# Side-chain edits in a minibinder against a prevent-host-death family protein

The surface that the binder covers is largely helical, mixing nonpolar side chains with arginine and lysine, and extends over a neighboring loop and strand. It belongs to a prevent-host-death family protein from Verrucomicrobiota, and the sequence used here may be a single domain of that protein. All structures and outcomes described here are computed predictions, and none is an experimental measurement.

Target sequence: MKPETFPLARGVPMELLTERGLNRSFIKVVEEHQRDGRPVVTRRDGKPAFVPAEELTEEVAEARRRIAELDEEIARYRCAPFSVNETPED

Starting binder, 94 residues: SDEEIMELFRELARAETRSEAKRLIAEFRERYGKEDPVARRVADELSKHVSEFFAKGYSAADLRFVFRAILKAPPDPESVFTAALSVLEDYINA

The two are predicted to dock like this:
Amino acid sequence: MKPETFPLARGVPMELLTERGLNRSFIKVVEEHQRDGRPVVTRRDGKPAFVPAEELTEEVAEARRRIAELDEEIARYRCAPFSVNETPED
Amino acid sequence: SDEEIMELFRELARAETRSEAKRLIAEFRERYGKEDPVARRVADELSKHVSEFFAKGYSAADLRFVFRAILKAPPDPESVFTAALSVLEDYINA
Repeated sequence: MKPETFPLARGVPMELLTERGLNRSFIKVVEEHQRDGRPVVTRRDGKPAFVPAEELTEEVAEARRRIAELDEEIARYRCAPFSVNETPED
Repeated sequence: SDEEIMELFRELARAETRSEAKRLIAEFRERYGKEDPVARRVADELSKHVSEFFAKGYSAADLRFVFRAILKAPPDPESVFTAALSVLEDYINA
């Protein structure tokens, strides 16, 4: 039993847009700090930690892959065949 | 300054109306933005993005959902501020 429907933004689940925006933000922060030679503040064991930005290259790559997955998923909601999902059953 | 920014984001996560959200940002700017250019930039960018978010038809409840999700992310104000702008841009352009 589902306690409530997921919130939508123009037919797209808000969780997808929020997650994509968060991944985009992470990449922006890391790449700016790499350019400036500044460490990134992150959380380690519940405490702030300064991490050299070049140590986060794998995490950036994973964030980019996740964005690509979200782009495809969001596109399906925007371009889903009308007849397939026209009137979902309650 | 950092704590004031984080408190603003917590207030936005609880704002009941569009007018309250706009008021919270304007009060933050008036209180801190005159003498702190970081606070001024935060207020100006948030005001712009929140206004566009509401102009697209999103509600105060939608804004609360966004800010609640952002506050679960990395804890420092720079990361949270960048996240807020990036997420709001995704909704605005959706």

In the starting model, the binder's fifth helix lies along the target from Met14 to Val29. Its fourth helix also meets target Met14, and the loop between these helices reaches target Val41 and Arg43. Each variant is made from, and compared with, the current lead, which is initially the starting design.

## P75Q/E78Y

P75Q/E78Y is predicted to be highly unfavorable for binding. In the lead, binder loop residue Pro75 rests against target Arg43, and Glu78 in the fifth helix forms a salt bridge with target Arg38. The variant cannot be placed on the target with confidence. Glutamine may loosen a loop that proline holds rigid, and tyrosine lacks the charge to pair with arginine, but the two effects cannot be separated. The lead is unchanged.

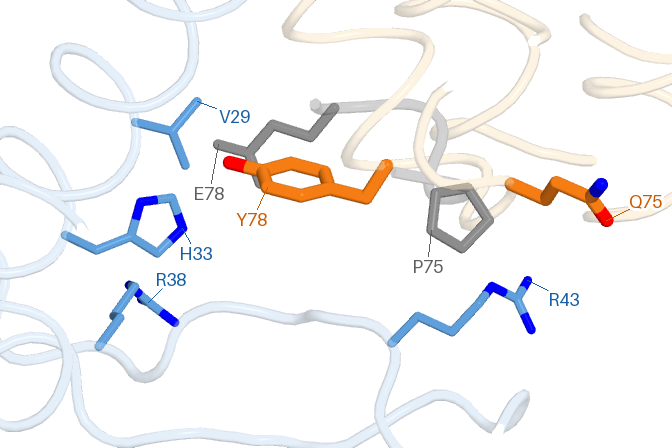
P75Q/E78Y near target Val29, His33, Arg38 and Arg43, with old side chains in gray, new ones in orange and target residues in blue. Dashes in these pictures mark polar contacts in a single prediction; the text counts only contacts that most of the models share.

## V87N

Modeling suggests that, with V87N, the binder loses much of its affinity. Binder Val87, in the fifth helix, sits against target Thr18, Gly21 and Leu22, whereas the asparagine variant has no reliable binding mode. A polar amide probably pays to shed its water on this largely nonpolar patch and gains little in return. Val87 stays.

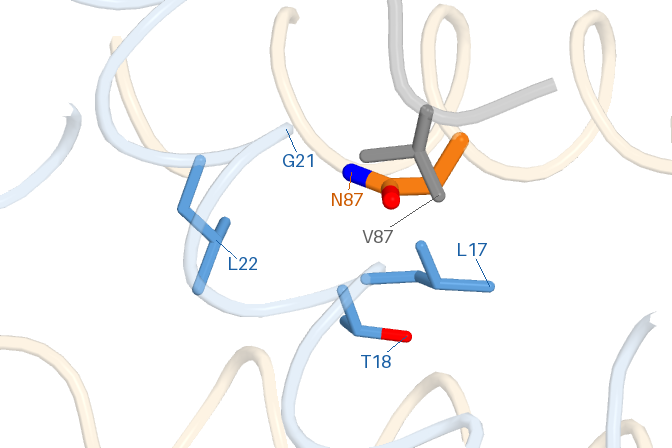
V87N beside target Leu17, Thr18, Gly21 and Leu22.

## D90E

D90E greatly improves predicted affinity over the current lead. Binder Asp90, in the fifth helix, forms salt bridges with target Arg20 and Arg24 and touches Gly21. Glutamate preserves these interactions and also lies against target Leu17 and Arg20, so its extra methylene plausibly improves the fit while keeping the charge.

Elsewhere, binder Pro74 gains contact with target Val41 and Thr42, and binder Thr82 with target Lys28, while binder Ala94 leaves target Leu17. This variant becomes the lead.

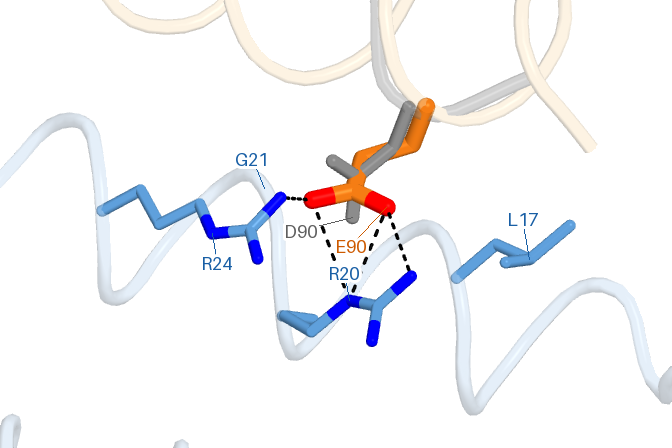
D90E among target Leu17, Arg20, Gly21 and Arg24.

## Y91E

Y91E is expected to be strongly unfavorable for binding. Near the end of the fifth helix, binder Tyr91 packs against target Ala9 and Met14 and hydrogen-bonds to Thr18 and the Met14 backbone. With glutamate, the model finds no convincing arrangement of the complex. The likely difficulty is a negative charge placed in a mostly nonpolar site, and the edit is discarded.

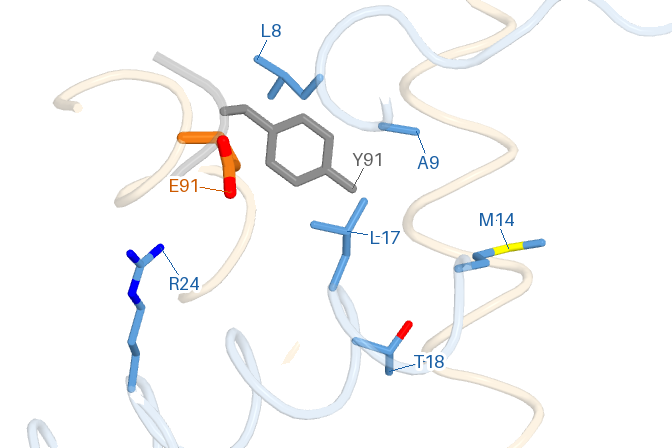
Y91E with the surrounding target residues, including Ala9, Met14, Leu17 and Thr18.

## P74F/Y91H

With P74F/Y91H, the binder gains modeled affinity. In the binder loop, Pro74 lies on target Val41 and Thr42, whereas Phe74 reaches target Ser25 and Phe26, which offer a plausible seat for an aromatic ring. Binder His91 keeps the contact with target Met14 and the hydrogen bond to Thr18. It adds Leu17 but gives up Ala9 and the bond to the Met14 backbone.

The surrounding interface also shifts. Binder Phe65 meets target Thr18, binder Pro75 meets target Val41, and binder Leu71 forms a backbone hydrogen bond with target Arg43. Binder Thr82 and Ala83 lose their contacts with target Ser25, as does binder Ser86 with target Gly21. This comparison alone cannot divide the credit between the edits, and both enter the lead.

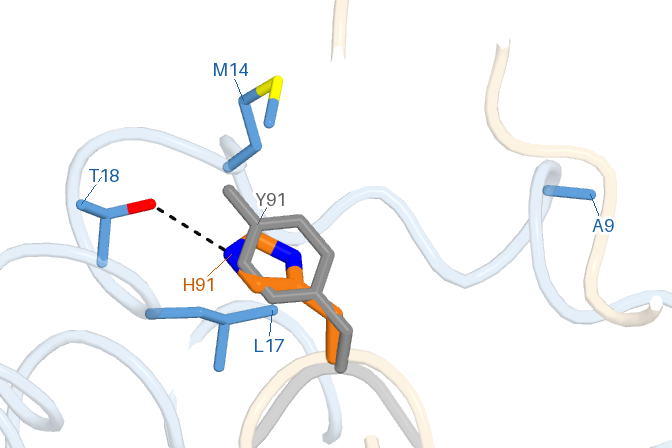
Y91H beside target Ala9, Met14, Leu17 and Thr18.

## E90Q

E90Q sharply diminishes predicted affinity relative to the lead. Binder Gln90 still lies against target Leu17, Gly21 and Arg24, but the salt bridges to Arg20 and Arg24 give way to a hydrogen bond with Arg20. Binder His91 gains packing against target Thr18. Because glutamine nearly matches glutamate in size, the loss points to the importance of negative charge beside these arginines. Glu90 is retained.

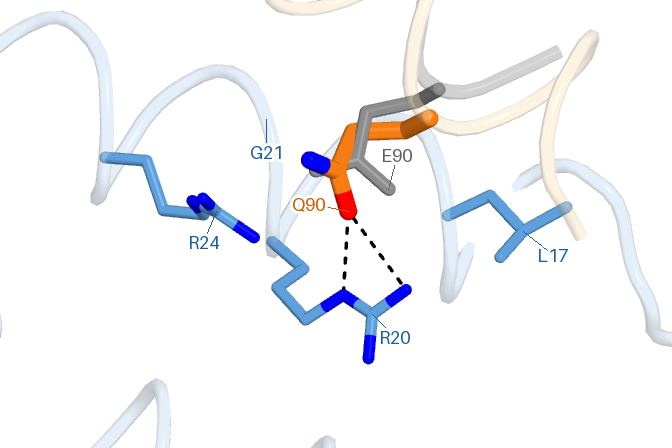
E90Q facing target Leu17, Arg20, Gly21 and Arg24.

## E90D

The reversion E90D is computed to be unfavorable for binding. Binder Asp90 keeps the salt bridges and hydrogen-bonds to the backbone of target Gly21, but it no longer packs against Leu17 or the arginines. A new hydrogen bond from binder Ser86 to target Ser25, and packing of binder His91 on target Thr18, do not make up the difference. The position thus appears to need both charge and reach, with charge mattering more. The lead keeps glutamate.

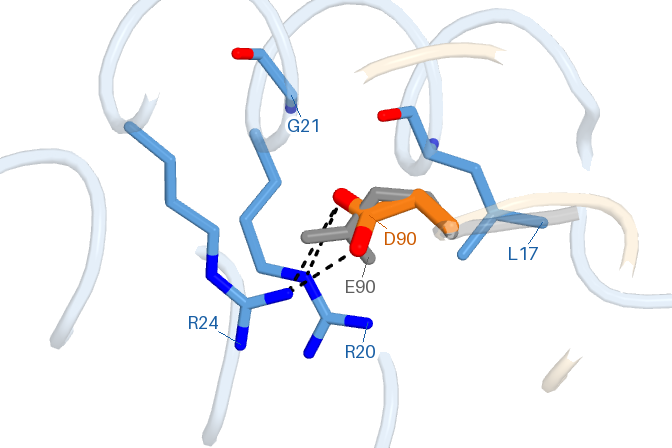
E90D next to target Leu17, Arg20, Gly21 and Arg24.

## G57L

The model indicates that, with G57L, the binder retains about the same affinity. Position 57 lies in a binder loop, and neither glycine nor leucine makes lasting contact with the target. The added nonpolar surface presumably has nothing to rest against, and the edit is not adopted.

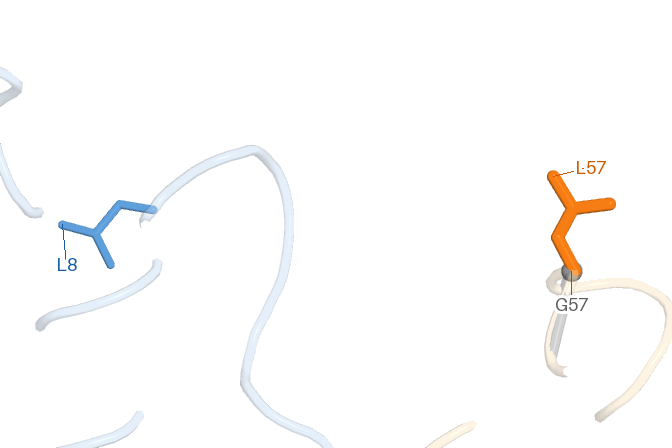
G57L, with target Leu8 nearby.

## H91Y

H91Y lowers expected affinity compared with the lead. Binder Tyr91 keeps the interactions of histidine and adds packing against target Ala9 and Thr18 and a hydrogen bond to the Met14 backbone. Meanwhile, target Ser25 loses contact with binder Phe74 and regains it with binder Thr82.

This reversion isolates position 91 and shows that histidine is preferred to tyrosine when Phe74 is present. The richer local contacts of tyrosine do not explain the result, although its larger ring may shift the binder and disturb the seating of Phe74. His91 remains.

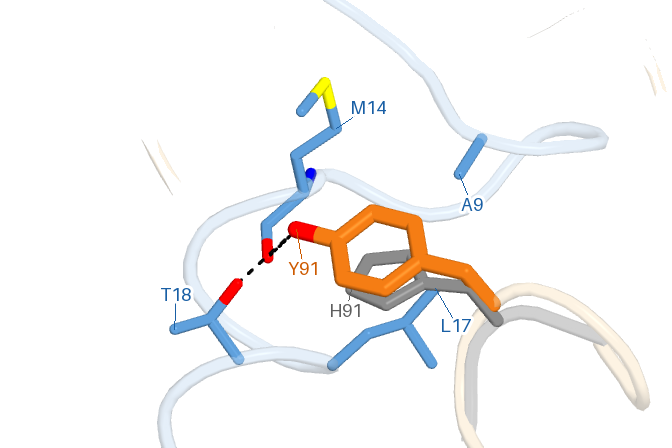
H91Y against target Ala9, Met14, Leu17 and Thr18.

## K72D/E78D

K72D/E78D is unfavorable for binding in the prediction. Binder position 72, in the fourth helix, keeps its backbone hydrogen bond to target Arg43 despite the charge reversal. Binder Glu78 pairs with target Arg38 while lying close to the like-charged Glu32, but the shorter Asp78 has no persistent target contact.

Loss of the salt bridge is a reasonable explanation, and would also fit P75Q/E78Y. Neither variant alters position 78 alone, however, so K72D may contribute here. Both edits are set aside.

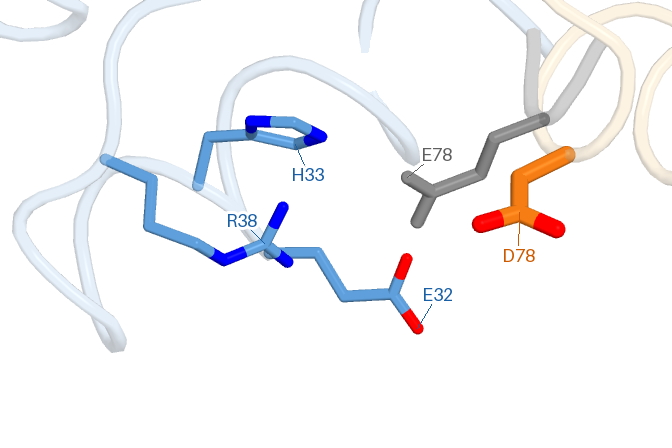
E78D near target Glu32, His33 and Arg38.

## S86I

Modeling suggests that the binder gains affinity with S86I. Binder Ser86, in the fifth helix, only grazes target Gly21, Ser25 and Lys28, whereas isoleucine packs against each of them. Glycine and serine leave room on the target helix, and the lysine stem offers a nonpolar surface, so the larger branched side chain probably fills a gap. Ile86 joins the lead.

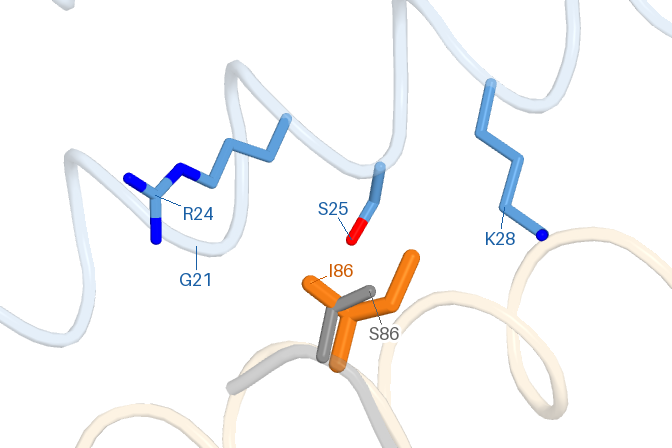
S86I alongside target Gly21, Arg24, Ser25 and Lys28.

## H91M

H91M leaves predicted affinity near that of the lead. Like histidine, binder Met91 rests on target Met14 and Leu17, but the hydrogen bond to Thr18 disappears, as does the contact between binder Glu90 and target Leu17. Neither interaction seems essential in this setting. Taken together, the variants at position 91 suggest a preference for an uncharged side chain of moderate size. The lead keeps His91.

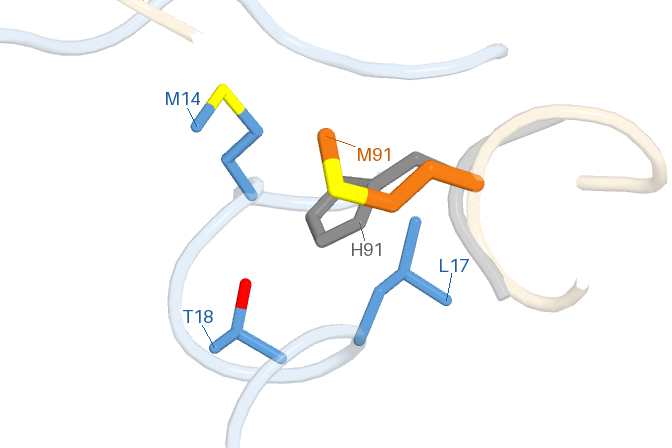
H91M near target Met14, Leu17 and Thr18.

## F53Y

F53Y is predicted to be neutral for binding. Binder Phe53, in the third helix, makes only marginal contact with target Met14, and the same is true of tyrosine. The added hydroxyl apparently finds no useful partner, and Phe53 is kept.

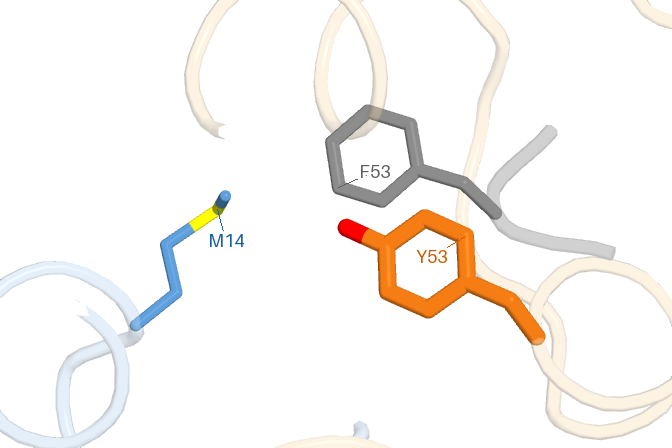
F53Y beside target Met14.

## F53V/L71G

With F53V/L71G, the binder essentially retains its modeled affinity. Binder Val53 loses the faint contact with target Met14, while Gly71, in the fourth helix, preserves the backbone hydrogen bond that Leu71 makes with target Arg43. Unless the edits offset each other, neither original side chain appears to contribute much at the interface. Neither edit is carried forward.

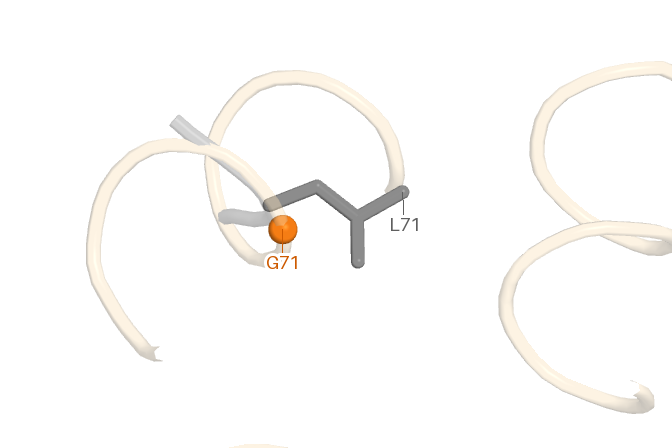
L71G, with no target residue close enough to be drawn.

## L71F

L71F maintains roughly the computed affinity of the lead. Binder Phe71 makes the same backbone hydrogen bond to target Arg43, and its ring adds no target contact. Tolerance of both glycine and phenylalanine is consistent with a position that acts through its main chain. Leu71 stays.

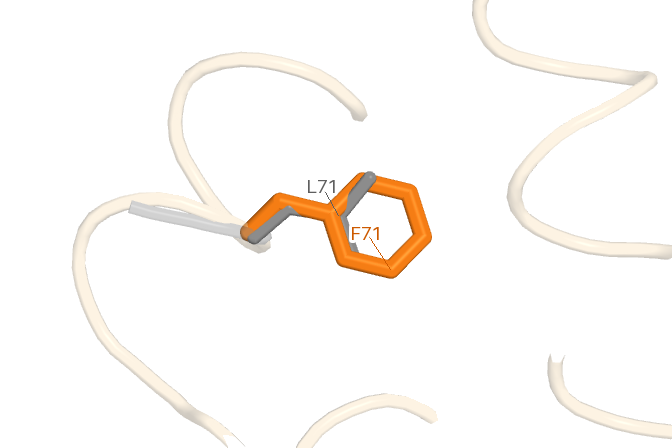
L71F, which has no target residue near enough to be shown.

## D62E

D62E is expected to be neutral for binding. Binder Asp62, in the fourth helix, lies against target Met14, and glutamate extends this contact to Phe6. In contrast to position 90, the carboxylate has no salt-bridge partner on the target, which may be why extra length brings no clear benefit. The lead is unchanged.

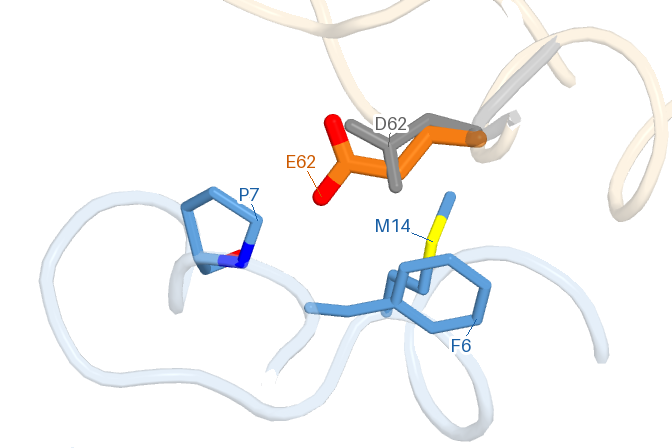
D62E near target Phe6, Pro7 and Met14, with the old binder superimposed on the new pose.

## The final design

The best design overall carries P74F/S86I/D90E/Y91H. It is predicted to bind far better than the starting design, and its interface is modeled with confidence.

Final binder sequence: SDEEIMELFRELARAETRSEAKRLIAEFRERYGKEDPVARRVADELSKHVSEFFAKGYSAADLRFVFRAILKAFPDPESVFTAALIVLEEHINA

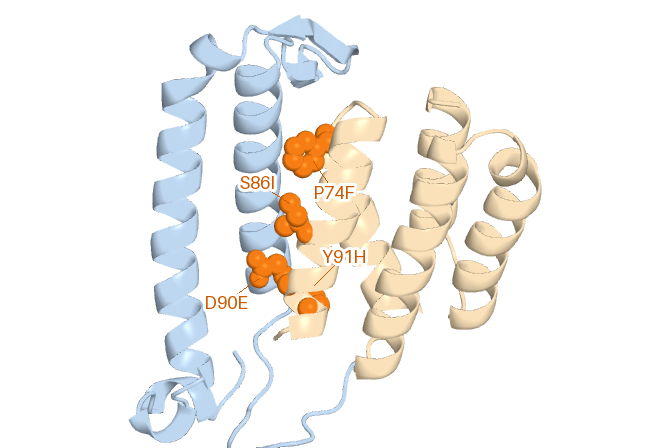
The whole final complex, with the target in pale blue, the binder in pale orange and side chains that differ from the start as orange spheres.

## What this target asks of a binder

The predictions favor an interface carried by the binder's fifth helix. Position 90 is best served by glutamate, which has the charge and length to engage target Arg20 and Arg24. Beside it, nonpolar Ile86 and Val87 suit the surface around target Gly21. Position 91 favors histidine or methionine against target Met14 and Leu17.

Toward the target's strand, the predictions support keeping binder Phe74 on target Ser25 and Phe26, binder Pro75 on target Val41 to Arg43, and binder Glu78 opposite target Arg38, although none of these is tested alone. Binder positions 71 and 72 engage target Arg43 through the backbone, and the edits tried at 53, 57, 62 and 71 make little predicted difference.

The changes to avoid, according to the models, are a polar amide at binder position 87, a neutral or shortened side chain at 90, and glutamate at 91, or tyrosine there when Phe74 is present. Additional contacts alone do not guarantee a predicted gain, which seems to depend on matching the charge and size of each side chain to the target surface beneath it.